Q: The target is the flagellar biosynthesis protein FlgN from Neptuniibacter: MTEQQLTELNTLLEQGILLLESLNSIYDKELEALSSKDLDRLSDTTQEKMALLNRFHDFTLERVELLKSFGYNTEIGDYGLPDAVEENPSQRVTAEHYVVIKQHLKELQQKNKRNEQAIHRSQQNVTQLLAIVRGHKKQDQLYNKAGSSGLYKAQNRIGKA

The starting binder is a nanobody: QVQLVESGGGLVQAGGSLRLSCAASGFTGSVWRMEWYRQAPGKEREGVARISSSGHGTRYADSVKGRFTISRDNAKNTVYLQMNSLKPEDTAVYYCNVEELRRGGTPDNYWGQGTQVTVSA

Where do they meet?

A: On a helical surface of FlgN, where Leu18, Leu19, Leu52 and Phe59 lie among polar and charged residues. The binder's Trp32, in CDR1, rests against target Leu19 and Phe59, while its Arg33, Glu99 and Arg103 form salt bridges with target Asp58, Arg55 and Glu21, respectively. Numbering is sequential along each chain, with no antibody scheme. All structures and binding outcomes here are computed, not measured.

Q: Does combining Val31Thr, Ser52Lys and Arg102Tyr in the binder compromise recognition of the target?

A: Yes, predicted recognition suffers badly. In the starting binder, the Val31 backbone hydrogen-bonds to target Gln15, Ser52 lies against target Glu62, and Arg102 grazes target Leu18 and Ser22. The mutant, altered in all three CDRs, cannot be placed reliably, and no single swap can be blamed.

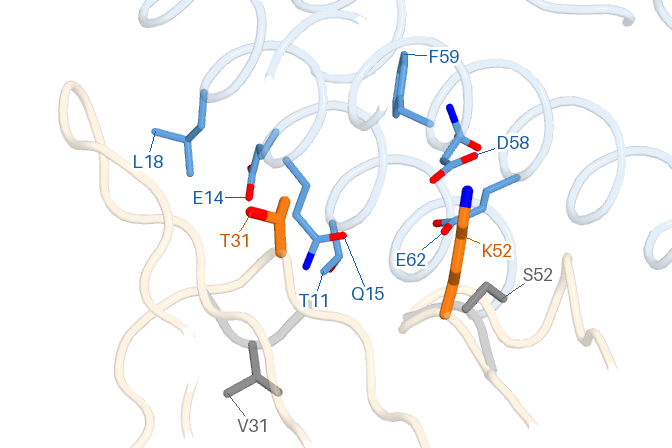
Ser52Lys and Val31Thr laid onto the earlier pose, with old side chains gray, new ones orange and target residues, including Gln15, Asp58 and Glu62, blue. Dashes in these pictures mark polar contacts in a single prediction; the description keeps to bonds found in a majority of the models.

Q: Were the binder to carry Leu101Ile, how would it fare against the starting design?

A: Likely far worse. Leu101, in CDR3, touches target Gln15 and Leu19, whereas isoleucine touches Leu18 and Leu19. The binder shifts: its Ser53 and Ser54 gain hydrogen bonds to target Glu62, but its Trp32 loses contact with that residue. Branching closer to the backbone may fit this spot poorly, even though the side chain stays hydrophobic.

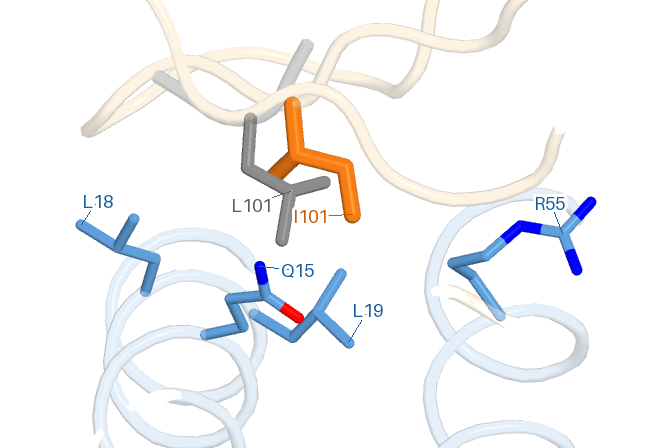
Leu101Ile beside target Gln15, Leu18, Leu19 and Arg55.

Q: Is the Gly105Glu mutant worse at binding than the starting design?

A: No, they are predicted to be comparable. The pose moves, but this CDR3 position keeps its hydrogen bond to target Ser22. That bond uses the backbone, which may be why adding a side chain matters little. Glycine stays.

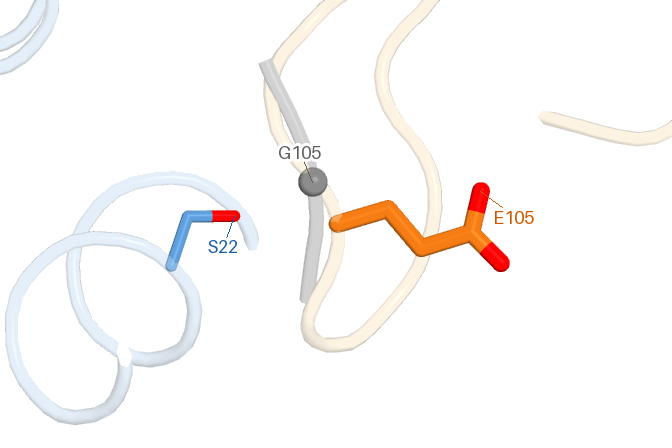
Gly105Glu beside target Ser22.

Q: Does Ser54Thr push affinity up or down?

A: Neither, by the prediction, so it is not kept. Ser54, in CDR2, only brushes target Leu66, while threonine, with its extra methyl group, settles against both Leu12 and Leu66. As the pose adjusts, binder Ser53 gains a hydrogen bond to target Glu62 and binder His56 loses contact with target Ser69. The gains and losses may cancel.

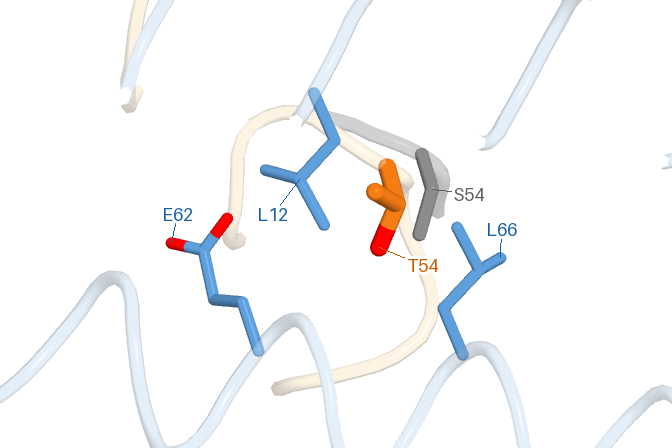
Ser54Thr with target Leu12, Glu62 and Leu66.

Q: Do Ser54Asp, Gly105Leu and Asn109Phe together compromise recognition?

A: Yes, modelled recognition is far poorer. Beforehand, binder Ser54 and Asn109 make only glancing contact with target Leu66 and Arg55, respectively, and Gly105 bonds to target Ser22. No dependable pose emerges for the mutant, so contacts cannot explain the loss.

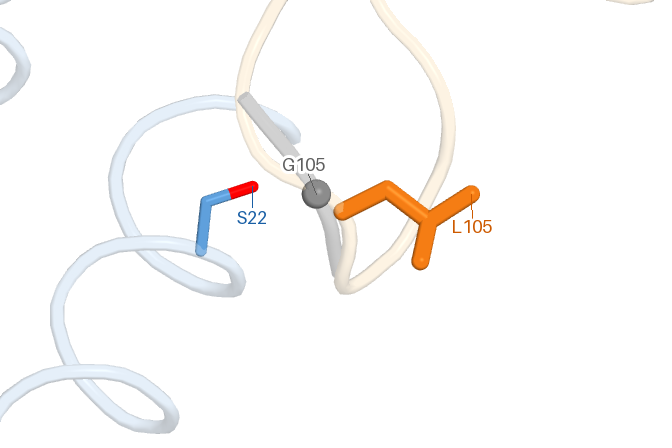
Gly105Leu near target Ser22.

Q: How would the binder fare with Arg50Gln?

A: Likely on par with the start, which remains the best design so far. Arg50, in CDR2, forms a salt bridge with target Asp58, and glutamine makes no lasting contact. The bridge seems dispensable, perhaps because binder Arg33 also pairs with that aspartate.

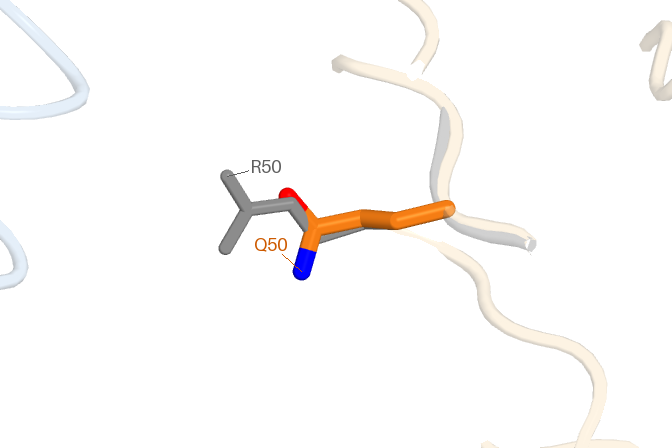
Arg50Gln, with the old binder laid onto the new pose and no target residue near enough to draw.

Q: Is a mutant with Thr106Pro, Pro107Ile and Asp108Tyr worse at binding?

A: No, it is predicted to be better, and becomes the best design so far. In CDR3, Pro106 rests on target Glu48, which threonine only skimmed. Ile107 keeps the old proline's contacts with target Leu52 and Arg55, and position 108 has no stable contact before or after. The binder shifts, bringing its Arg33 against target Arg55 and breaking the bridge from its Arg50 to target Asp58. Moving the proline may shape the loop more suitably, but the three swaps cannot be credited separately.

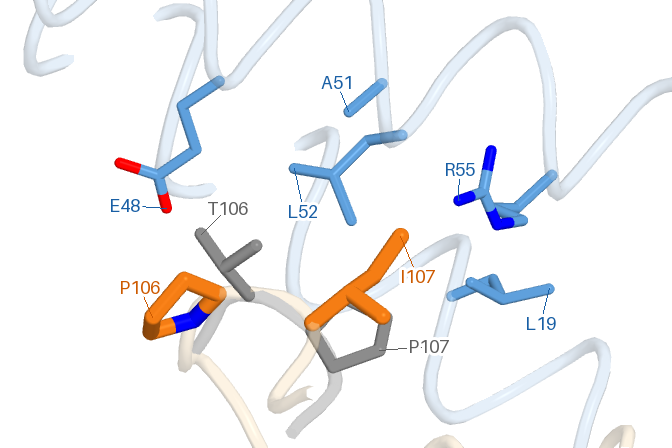
Thr106Pro and Pro107Ile with target Leu19, Glu48, Ala51, Leu52 and Arg55.

Q: From that new design, does Pro106Glu move affinity up or down?

A: Down, in the prediction. Glutamate gives up the contact with target Glu48 and merely grazes target Ser22. In the altered pose, binder Arg50 regains its bridge and the binder's Gly104 backbone bonds to target Glu21, but binder Arg33 and Ile107 lose their packing against target Arg55 and Leu52, respectively. The proline ring may help keep the loop seated.

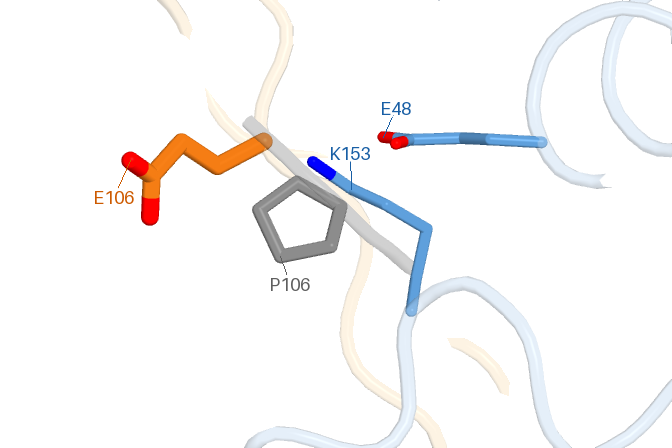
Pro106Glu with target Glu48 and Lys153.

Q: Does Pro106Ser compromise recognition?

A: Yes, it is expected to. Serine also trades target Glu48 for a faint touch on Ser22, although binder Arg50 recovers its bridge and binder His56 bonds to target Ser69. Since a small, neutral residue loses ground too, the missing proline is a likelier explanation than charge alone.

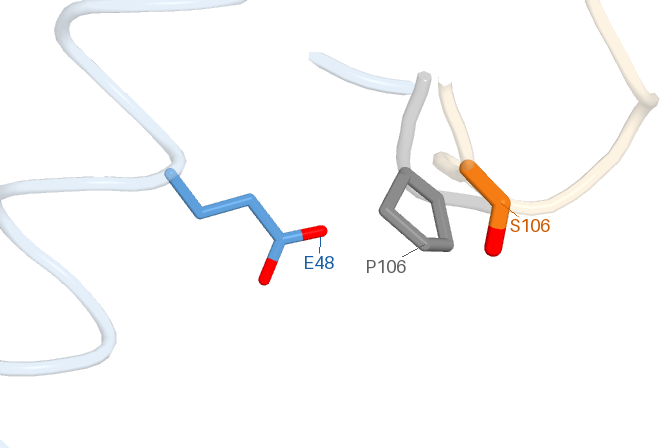
Pro106Ser beside target Glu48.

Q: With Arg103Leu, how would the binder compare with the best design so far?

A: Likely worse. Arg103, in CDR3, lies against target Leu18 and Glu21 and forms a salt bridge with the latter. Leucine preserves both packing contacts but cannot pair with the carboxylate, which suggests that the positive charge is useful here.

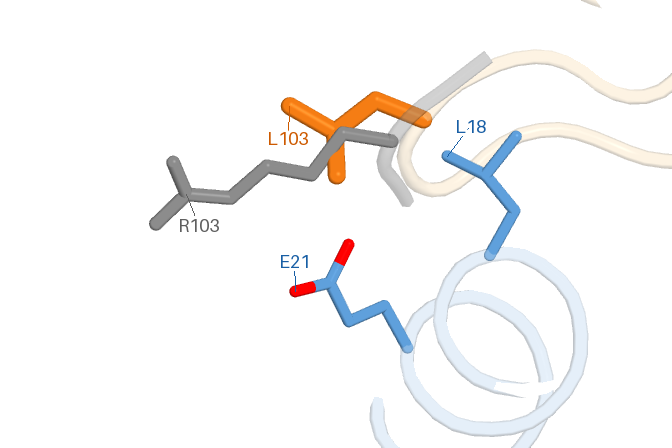
Arg103Leu with target Leu18 and Glu21.

Q: Is the mutant combining Ser52Tyr, Arg103Tyr and Gly105Arg worse at binding?

A: Yes, far worse, as computed. Tyr52 keeps serine's contact with target Glu62 and adds packing and a hydrogen bond to target Asp58. Arg105 retains the backbone bond to target Ser22. Tyr103 still touches target Glu21 but loses the salt bridge and the contact with target Leu18. That loss may contribute, though it cannot be separated from the other swaps.

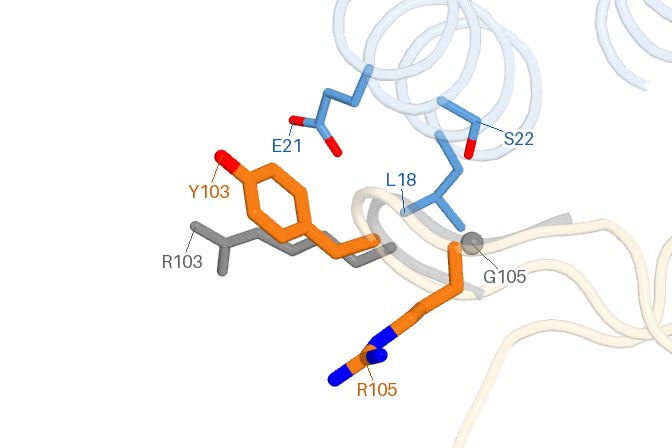
Arg103Tyr and Gly105Arg with target Leu18, Glu21 and Ser22.

Q: Which way do Ser54Lys, Arg103Glu and Ile107Leu together push affinity?

A: Predicted affinity falls sharply. Before the swaps, binder Ser54 skims target Glu62 and Leu66, Arg103 pairs with target Glu21, and Ile107 sits against target Leu52 and Arg55. Glutamate at 103 could repel its former partner, but without a trustworthy pose for the mutant that remains conjecture.

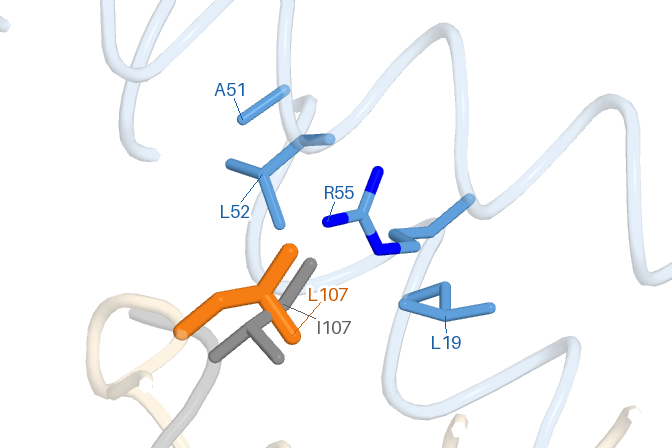
Ile107Leu among target Leu19, Ala51, Leu52 and Arg55.

Q: Does Glu99Arg alone compromise recognition?

A: Yes, severely, according to the prediction. Glu99, in CDR3, lies against target Arg55 and forms a salt bridge with it. The mutant has no convincing bound position, plausibly because the swap replaces an attractive pair with two positive charges, where binder Arg33 is already close by.

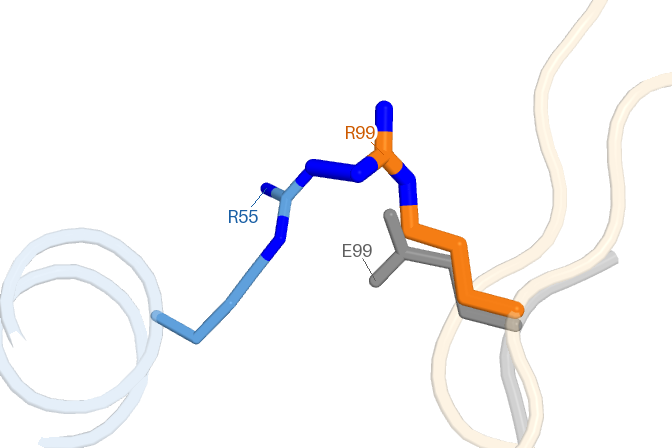
Glu99Arg beside target Arg55.

Q: Were the binder to carry Ser54Thr, Leu101Ala and Ile107Tyr, how would it fare?

A: Likely far worse. In the best design so far, Ser54 makes little contact, Leu101 covers target Gln15, Leu18 and Leu19, and Ile107 meets target Leu52 and Arg55. Alanine could leave a gap and tyrosine could crowd its neighbours, but the mutant's placement is too uncertain to tell.

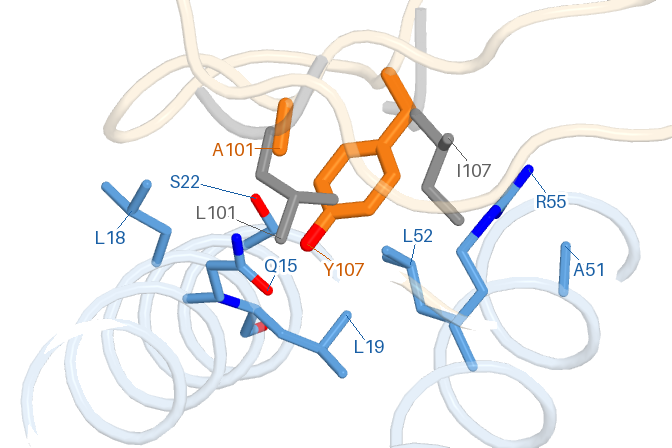
Leu101Ala and Ile107Tyr with target residues including Gln15, Leu18, Leu19, Leu52 and Arg55.

Q: Is the Ser52Ala mutant worse at binding than the best design so far?

A: No, their modelled binding is comparable, and serine stays. Alanine rests against target Glu62 as serine does, so the hydroxyl seems unnecessary in this setting. Elsewhere, binder Arg103 loses contact with target Leu18 at no evident cost.

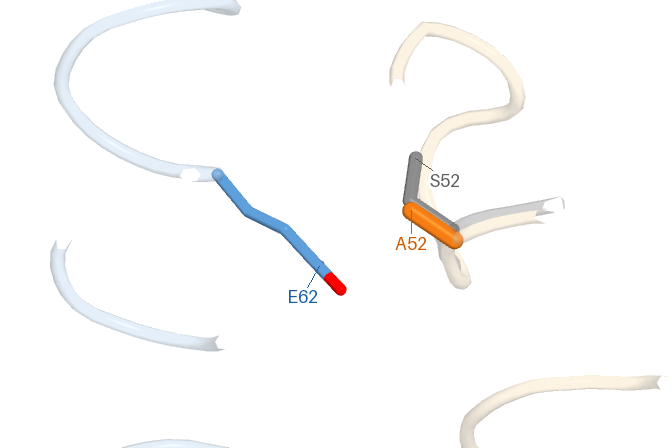
Ser52Ala beside target Glu62.

Q: Does Pro106Arg raise affinity or lower it?

A: It lowers predicted affinity greatly. Arginine replaces proline's packing against target Glu48 with a salt bridge, which looks favorable, so the contacts do not explain the drop. With acidic, neutral and basic replacements all losing ground, proline's shape or its restraint of the backbone is probably what matters.

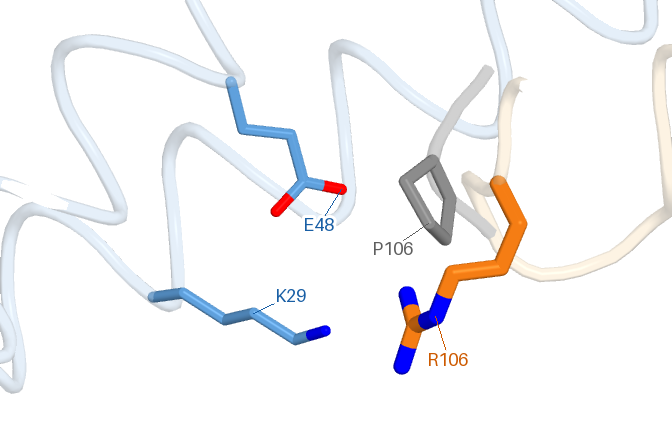
Pro106Arg with target Lys29 and Glu48.

Q: Does Ser54Thr compromise recognition when made alone on the design carrying Pro106, Ile107 and Tyr108?

A: No, predicted recognition improves, and the swap is kept. Serine hardly reaches target Glu62 and Leu66, while threonine lies against target Leu12 and hydrogen-bonds to Glu62. Its methyl and hydroxyl groups appear to suit this mixed patch. Binder Trp32 also gains contact with target Leu12, and binder Glu99 loses its packing against target Arg55 but keeps the salt bridge. The same swap is neutral in the starting design, so its value seems to depend on the altered CDR3.

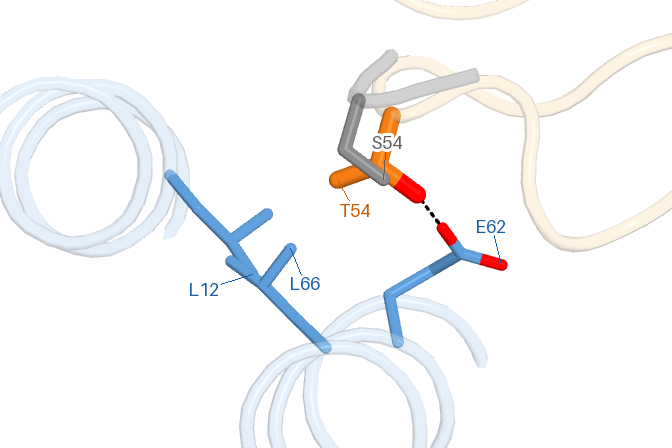
Ser54Thr among target Leu12, Glu62 and Leu66.

Q: Which design is best overall?

A: The one carrying Ser54Thr, Thr106Pro, Pro107Ile and Asp108Tyr, which is predicted to bind far better than the start: QVQLVESGGGLVQAGGSLRLSCAASGFTGSVWRMEWYRQAPGKEREGVARISSTGHGTRYADSVKGRFTISRDNAKNTVYLQMNSLKPEDTAVYYCNVEELRRGGPIYNYWGQGTQVTVSA

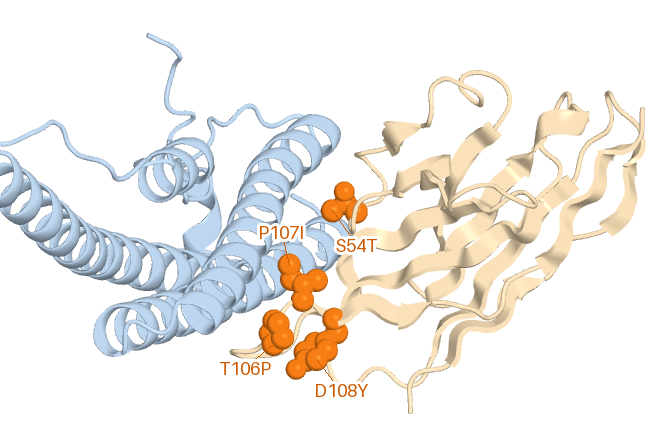
The whole final complex, with the target pale blue, the binder pale orange and side chains that differ from the start as orange spheres.

Q: What does this target want from a binder?

A: The predictions favor a hydrophobic centre: binder Trp32 against target Leu12, Leu19 and Phe59, Leu101 against target Leu18 and Leu19, and Ile107 against target Ala51 and Leu52. Around it they favor matched charges, with an acid at binder position 99 for target Arg55 and arginine at 103 for target Glu21. Binder Arg33 pairs with target Asp58, and binder Ser30, Val31 and Ser53 hydrogen-bond to target Gln15, though none of these, nor Trp32, is tested by a swap of its own.

They also favor proline at binder position 106 and, alongside that CDR3, threonine at 54. There is some latitude for glutamine at 50, alanine at 52 or glutamate at 105, each in the design where it is tried. They weigh against reversing the charge at 99, removing it at 103, replacing Leu101 even with isoleucine, and giving up Pro106, even for a new salt bridge.